Student: A phenylalanine on one of the target's strands has several binder residues gathered around it. The target is a putative amidase domain-containing protein from Eubacteriales, possibly just one domain of it.

Target sequence: MLKTYPYNREKAAVYAKKWAFERNPRYMRFDGIGGDCTSFVSQCLFSGGAVMNYARDVGWYYNSPTDRAAAWSGVPYLYNFLTRNRSVGPFAEQTEADGIETGDLIQLGDAAGRWYHSLFVSGFEGSDPLVTTHTFDAFARPLSSYTFSFVRYLHIIAVRNW

Starting nanobody: QVQLVESGGGVVQAGGSLRLSCAASGSTFTIDAMAWYRQAPGNVRRLVAAINSESGGTNYEDSVRGRFTISRDNAENTVSLQMNSLKPEDTAIYYCNVVYARPPSVFFKTSWGQGTQVTVSS

In silico complex, binder last:
């Protein structure tokens, strides 16, 4: 029977701090080939106890540079996986700015409607999220210091596993 | 409470240099990172350079890479920004920023300095 387990926001935050200006050698670098931001936030979720989902085409996993899901490293694919996942792995709901907390994700969109950036929430300054991401690397940077046309907030609900 | 005091701003000709300094004081806390941001009129405050306190790793905004150098003195809780080959587009208010958490928390907070004006004339 599929069970729900808590997402460890503290472990995820520790991972984000450690790797903010570094690249974990267990993972391929995506800098220069679309950006490393989504793989970085996937690594944060995984460190927080998220379990990989090996469903072909629609899963969320990383085994090697040549054996990985689009959702692991692609901004819109991660959103689709998290918000639609009824099976093994992390799942999320889209919420408003006041519904997120440390360990959650934020994504940015441009005026053309392209979702291009994934951000990990490391903390807050008042109501302003402090985000950690790759490409360009940032640690606890205020969301208000970014320029974007659209923003969406993903509250990580939990992790499912057998 | 962390208090931050910036110094070293001013007016300089294009191609010149300035060194900004920022001292953190006011409590016994561990600073996890220090950074410089800048804000030109009509724009948001944008990241210029950051340094991780533990690893010493740095990051620079592309337009300043190779011209600016961030450095820190952990004993004095001081961060500096050496700015060389200055251009008119570097004109802005520069803000010191520190990132910290109160142990045992790993949920981060920031503090800001008051800002120091840098003006680069042609």
């Amino acid at each position: 029977m599929l069970k729900t387990y808590p997402y460890n926001r503290e472990k995820a935050a520790v991972y984000a701090k450690k790797w903010a200006f570094e690249r974990n050698p267990r993972y391929m670098r995506f800098d220069g080939i679309g950006g490393d931001c989504t793989s970085f936030v996937s690594q944060c979720l995984f460190s927080g106890g998220a379990v990989m989902n090996y469903a072909r085409d629609v899963g969320w996993y990383y085994n090697s540079p040549t054996d990985r899901a689009a959702a692991w490293s692609g901004v819109p694919y991660l959103y689709n996986f998290l918000t639609r996942n009824r099976s093994v792995g992390p799942f999320a709901e889209q919420t408003e700015a006041d519904g997120i907390e440390t360990g959650d994700l934020i994504q940015l969109g441009d005026a053309a409607g392209r979702w291009y950036h994934s951000l990990f929430v490391s903390g807050f300054e008042g109501s302003d999220p402090l985000v950690t991401t790759h490409t360009f690397d940032a640690f606890a940077r205020p969301l208000s210091s970014y320029t974007f046309s659209f923003v969406r907030y993903l509250h990580i609900i939990a992790v499912r596993n057998w | 409470q962390v208090q931050l005091v910036e110094s070293g701003g001013g007016v300089v000709q294009a191609g010149g240099s300035l060194r900004l300094s920022c001292a953190a004081s006011g409590s016994t806390f561990t600073i996890d990172a220090m950074a410089w941001y800048r804000q030109a009129p009509g724009n948001v405050r944008r990241l210029v350079a950051a340094i991780n306190s533990e690893s010493g790793g740095t990051n620079y905004e592309d337009s300043v890479r190779g011209r600016f150098t961030i450095s820190r003195d952990n004993a004095e809780n001081t961060v500096s920004l050496q700015m060389n080959s200055l251009k008119p587009e570097d004109t802005a208010i520069y803000y010191c920023n520190v990132v910290y958490a109160r142990p045992p928390s790993v949920f981060f907070k920031t503090s800001w300095g008051q800002g120091t004006q840098v003006t680069v004339s042609s």

Numbering runs sequentially along each chain, without an antibody scheme. What surrounds that ring?

Tutor: That is the target's Phe139, met by the binder's Asp32 and Ala33 in CDR1 and Val99 and Phe108 in CDR3. CDR2 lies against the target's Phe21, and framework residues cover its Arg141 and Pro142. All structures and outcomes here are model predictions, untested by experiment.

Student: The binder's Phe108 rests on the target's Lys17, Ser122 and Phe139, with backbone hydrogen bonds to Ser122 and Phe124. What does F108V do?

Tutor: Predicted binding is about the same, so the start remains the running best. Valine keeps the backbone bonds and the Ser122 contact but loses Lys17 and Phe139. The main chain may do much of the work here.

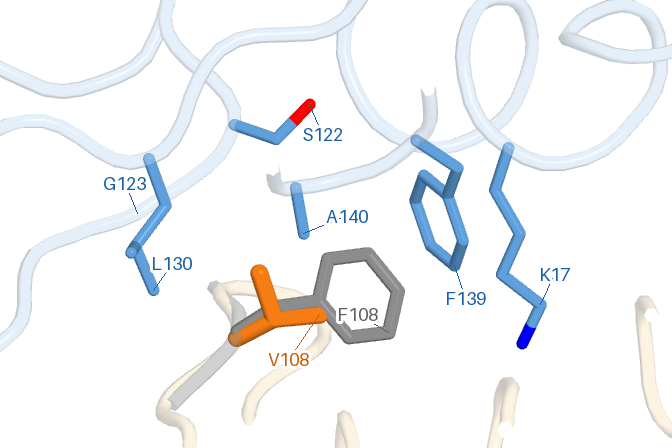
F108V near the target's Lys17, Ser122 and Phe139, with the old side chain gray, the new one orange and target residues blue. The close-ups each come from a single predicted structure, whose polar contacts are dashed; the discussion ignores those that don't recur across predictions.

Student: Next door, the binder's Phe107 lies against the target's Glu10 and Thr102. What about F107Y?

Tutor: By the model, this mutant is far less likely to bind, and it is dropped. It has no reliable pose to inspect. Perhaps the added hydroxyl finds no room at the ring's tip.

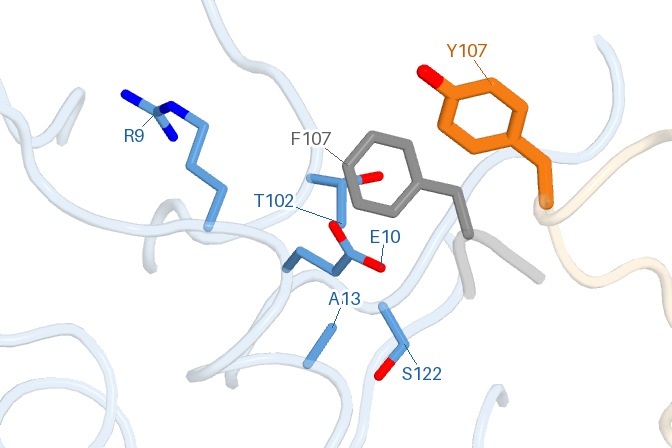
F107Y with the target's Arg9, Glu10 and Thr102.

Student: Gly57 in CDR2 only grazes the target's Phe21. How does G57Q fare?

Tutor: It is much less likely to bind, by the model, so glycine stays. No dependable placement emerges. Glycine permits backbone angles that other residues resist, and the loop may need them.

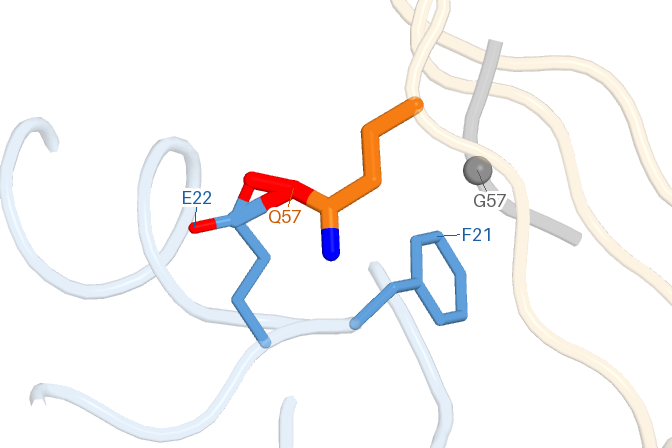
G57Q beside the target's Phe21 and Glu22.

Student: Pro103 in CDR3 has no steady contact with the target. And P103D?

Tutor: The modelled chance of binding falls sharply, and proline is retained. The mutant's pose is uncertain, and contacts don't explain the loss. Proline's rigidity might hold CDR3 in shape.

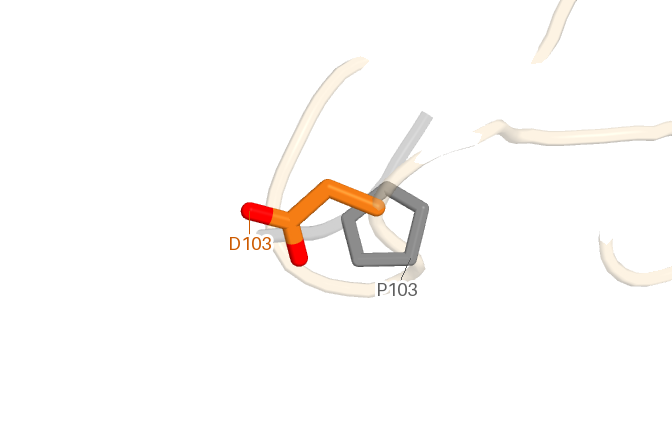
P103D laid onto the earlier design's pose, with no target residue close enough to draw.

Student: Lys109, also in CDR3, brushes the target's Phe124 and Leu130. What happens with K109T?

Tutor: This mutant is predicted to bind more tightly and becomes the running best. Thr109 hydrogen-bonds to the backbone of Phe124. That bond probably helps, as may threonine's preference for an extended backbone alongside a target strand.

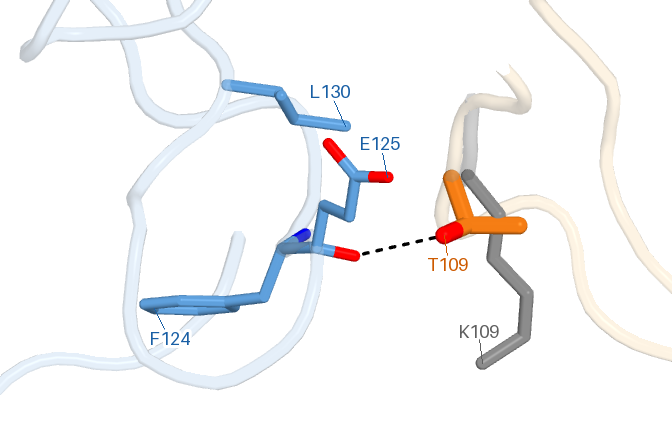
K109T with the target's Phe124, Glu125 and Leu130.

Student: The binder's Asp32 touches the target's Phe139 and forms a salt bridge with its Lys17. What does D32M give?

Tutor: Far weaker predicted binding, so aspartate stays. Methionine still touches both residues, but the salt bridge is gone, and the binder's Phe108 no longer packs against the target's Ser122. Contact alone seems a poor replacement for the charge pair.

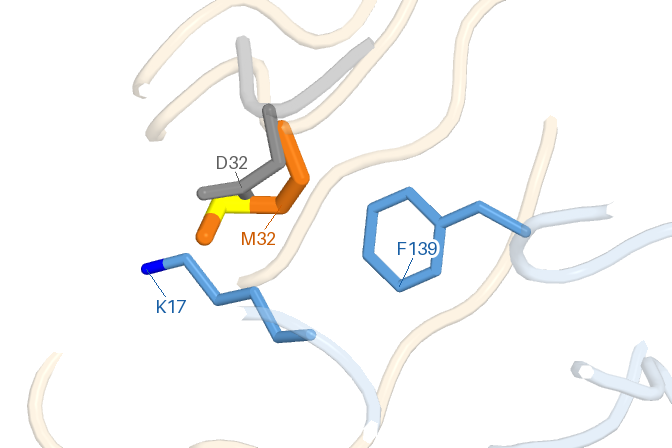
D32M beside the target's Lys17 and Phe139.

Student: Thr110 in CDR3 hydrogen-bonds to the target's Glu125 and leans on its Leu130. How about T110D?

Tutor: The model makes binding far less likely, and the substitution is discarded. There is no trustworthy pose, but a carboxylate would plausibly be repelled by Glu125 and poorly suited to the oily Leu130.

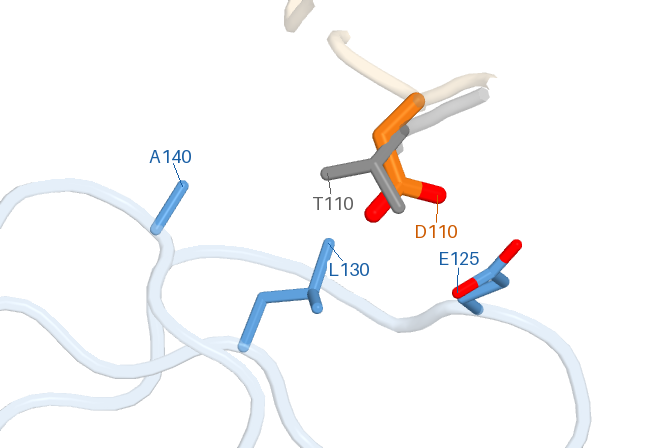
T110D laid onto the earlier design's pose, near the target's Glu125, Leu130 and Ala140.

Student: Ile51 in CDR2 hardly reaches the target's Phe21. What comes of I51S?

Tutor: Predicted binding is essentially unchanged, and the running best keeps isoleucine. Serine makes the same marginal contact, suggesting that this side chain contributes little to the interface.

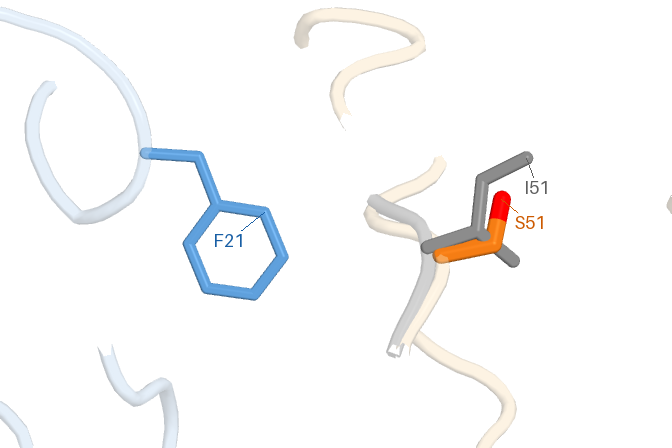
I51S near the target's Phe21.

Student: Back to the binder's Asp32, paired with the target's Lys17 and touching Phe139. What about D32R?

Tutor: That mutant is far less likely to bind, by the model, and is set aside. No credible pose results. Arginine would put a positive charge next to Lys17, and together with the methionine result this points to a need for the acid.

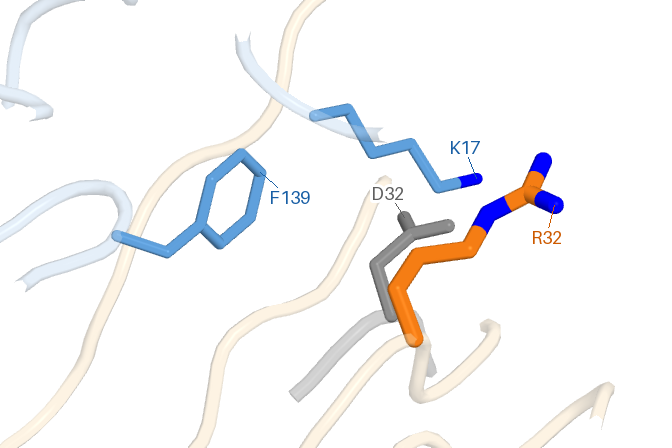
D32R with the target's Lys17 and Phe139.

Student: One mutant combines A50V, V106L and F107H. The binder's Ala50 sits on the target's Phe21, Val106 on Glu10 and Val14, and Phe107 on Arg9, Glu10 and Thr102. How does it do?

Tutor: Its modelled likelihood of binding drops steeply, and none of the three is kept. The pose is unresolved. Extra bulk at 50 or 106 could crowd the target, or histidine could fit poorly, but no substitution can be singled out.

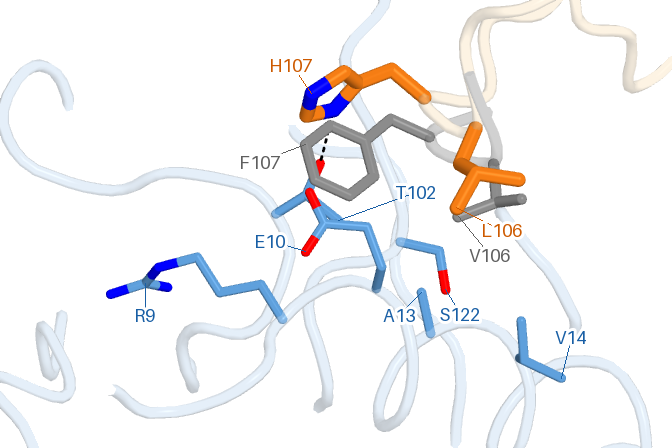
F107H and V106L near the target's Arg9, Glu10, Val14 and Thr102.

Student: Asn59 in CDR2 touches the target's Phe21 and Asp137, and hydrogen-bonds to the Asp137 backbone. What does N59D do?

Tutor: Tighter binding is predicted, making this the new running best. Asp59 keeps the backbone bond and trades Phe21 for Phe136, which the binder's Leu47 and Glu61 now touch too. The binder's Phe108 loses its packing on Ser122.

Student: Even with two aspartates close together?

Tutor: Yes, and that should be unfavorable. Better packing around the target's Phe136 may outweigh the repulsion.

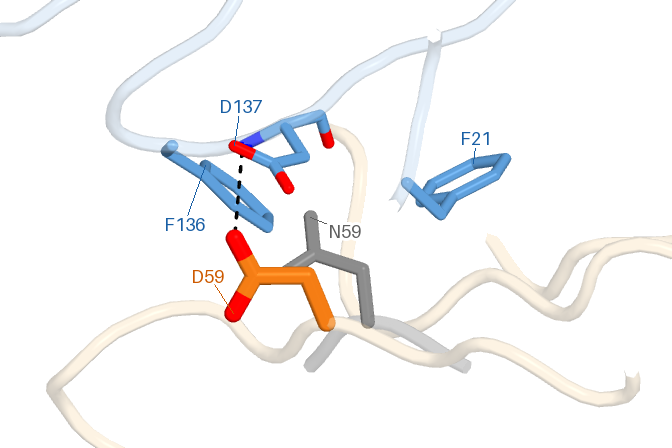
N59D with the target's Phe21, Phe136 and Asp137.

Student: The binder's Phe108 now rests on the target's Lys17 and Phe139, with its backbone bonds intact. And F108Y?

Tutor: It is predicted to bind more weakly, so phenylalanine stays. Tyrosine keeps those contacts, but the binder's Asp32 loses touch with Phe139. Since valine was tolerated earlier, this spot may accept a smaller nonpolar group more readily than an added hydroxyl.

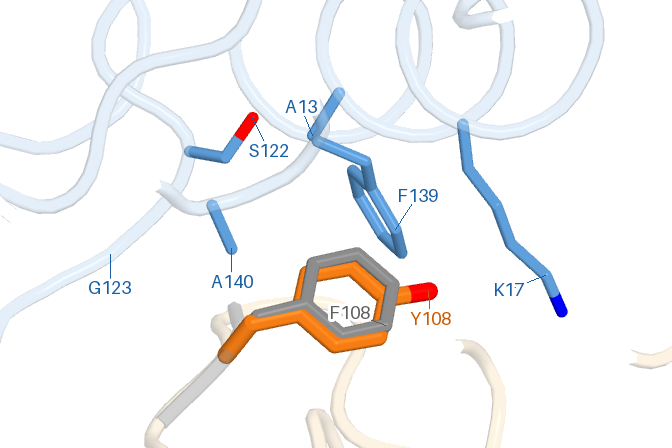
F108Y near the target's Lys17, Ser122 and Phe139.

Student: What about T28S, A33N and F107N together? The binder's Thr28 has no steady contact, Ala33 touches the target's Phe139, and Phe107 lies against Arg9, Glu10, Ala13 and Thr102.

Tutor: The combination is predicted to bind more tightly, and all three enter the running best. Ser28 still makes no steady contact, Asn33 stays on Phe139, and Asn107 exchanges the ring's packing for a hydrogen bond to Thr102. The binder's Ser55 gains the target's Glu22, Asp59 regains Phe21, and Val106 shifts from Val14 to Ala13. The new bond may help, but the credit belongs to the set. Evidently an aromatic ring at 107 is dispensable in this setting.

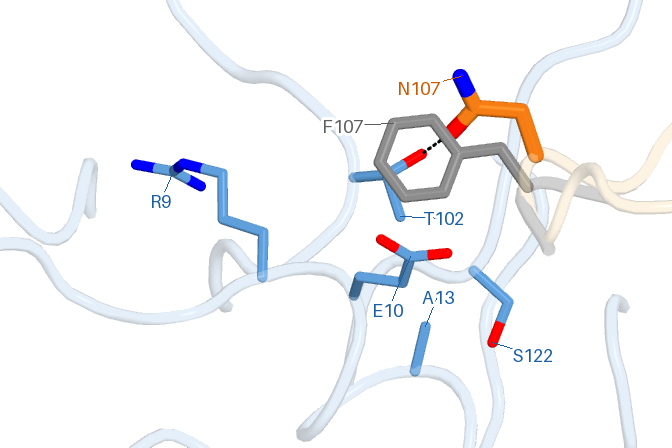
F107N with the target's Arg9, Glu10, Ala13 and Thr102.

Student: Thr58 in CDR2 just skims the target's Phe21. What happens with T58W?

Tutor: The prediction hardly moves, and threonine remains. Tryptophan barely reaches Phe21 either, so its bulk probably points away from the target.

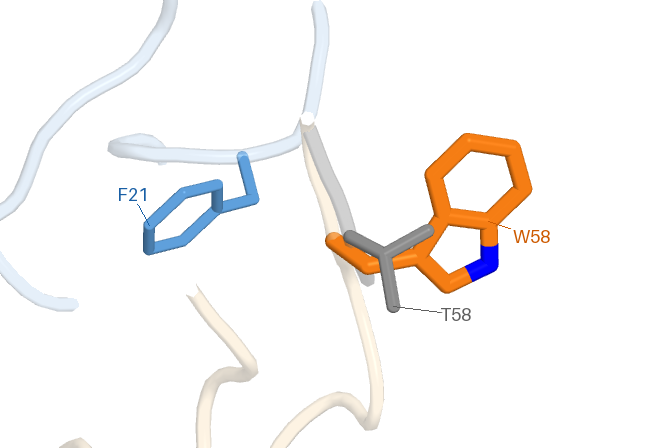
T58W near the target's Phe21.

Student: The binder's Thr110 now packs against the target's Glu125 and Leu130. How does T110L fare?

Tutor: It takes over as the running best, with tighter predicted binding. Leucine touches the same residues, while the binder's Phe108 gains Leu130 and Ala140, and its Glu54 reaches the target's Lys18. The binder's Val106 leaves Glu10 and Ala13, and Asn107 loses its bond to Thr102. Nonpolar packing around Leu130 likely outweighs those losses, which also fits the poor result with aspartate.

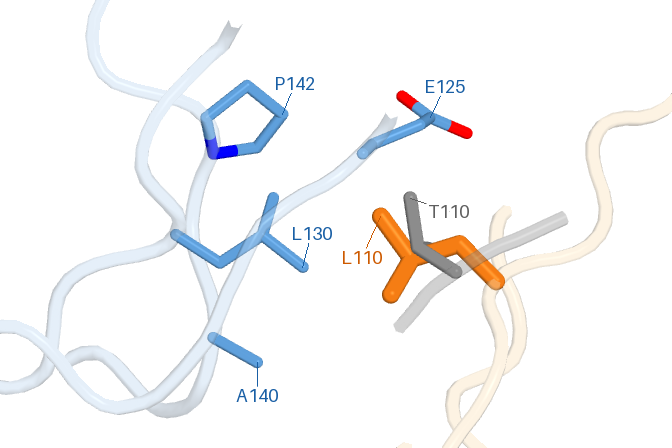
T110L with the target's Glu125, Leu130, Ala140 and Pro142.

Student: The binder's Asp59 touches the target's Phe21, Phe136 and Asp137, bonding to the Asp137 backbone despite the like charge. What about D59Q?

Tutor: Predicted binding is much weaker, so aspartate stays. Glutamine keeps the packing and removes the repulsion, but loses the backbone bond, and the binder's Glu54 leaves Lys18. Asparagine and aspartate both make that bond, so glutamine is probably too long for it.

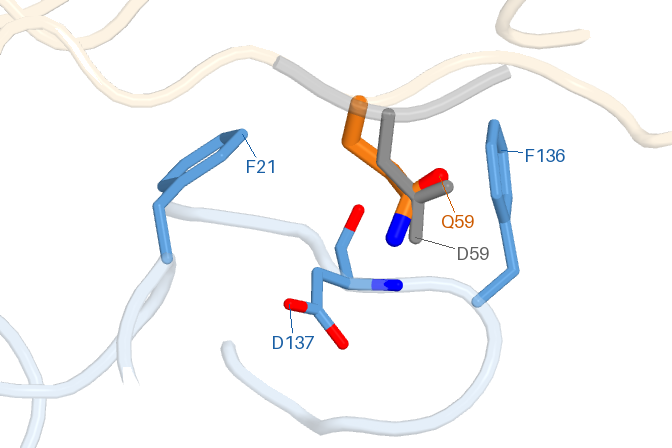
D59Q with the target's Phe21, Phe136 and Asp137.

Student: Which design is best overall?

Tutor: The one carrying T28S, A33N, N59D, F107N, K109T and T110L. It is predicted to bind far more tightly than the start, and its modelled interface is confident.

Final sequence: QVQLVESGGGVVQAGGSLRLSCAASGSSFTIDNMAWYRQAPGNVRRLVAAINSESGGTDYEDSVRGRFTISRDNAENTVSLQMNSLKPEDTAIYYCNVVYARPPSVNFTLSWGQGTQVTVSS

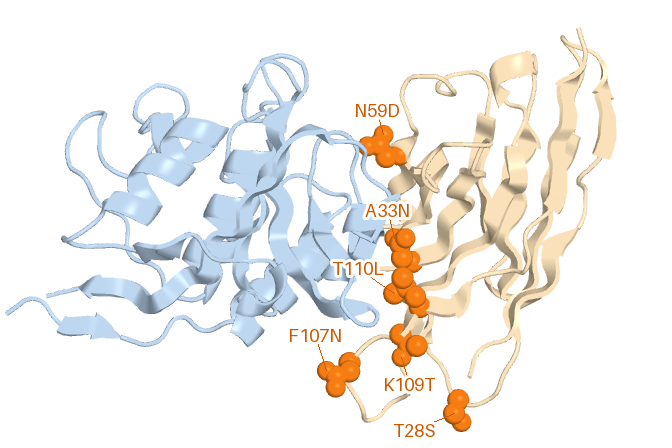
The whole final complex, with the target pale blue, the binder pale orange and side chains that differ from the start as orange spheres.

Student: So what does this target want from a binder?

Tutor: The predictions favor an acid at binder position 32 for the target's Lys17, and a short hydrogen-bonding residue at 59, preferably aspartate, for the Asp137 backbone. They favor nonpolar side chains at 108 and 110, with phenylalanine and leucine covering the target's Leu130, Phe139 and Ala140. Threonine is preferred to lysine at 109, though its bond to Phe124 is not evident in the final complex.

Around these, the binder's Ala50 and Asn52 meet the target's Phe21, Asn33 and Val99 meet Phe139, and the framework's Tyr37, Leu47 and Trp112 together cover Phe136, Arg141 and Pro142. Most of those positions were never varied, so their preferences remain open.

Student: And what should be avoided?

Tutor: The predictions disfavor methionine or arginine at binder position 32, glutamine at 59, aspartate at 110, and tyrosine at 107 or 108. They also favor keeping Gly57 and Pro103, which may shape their loops despite making little or no contact with the target.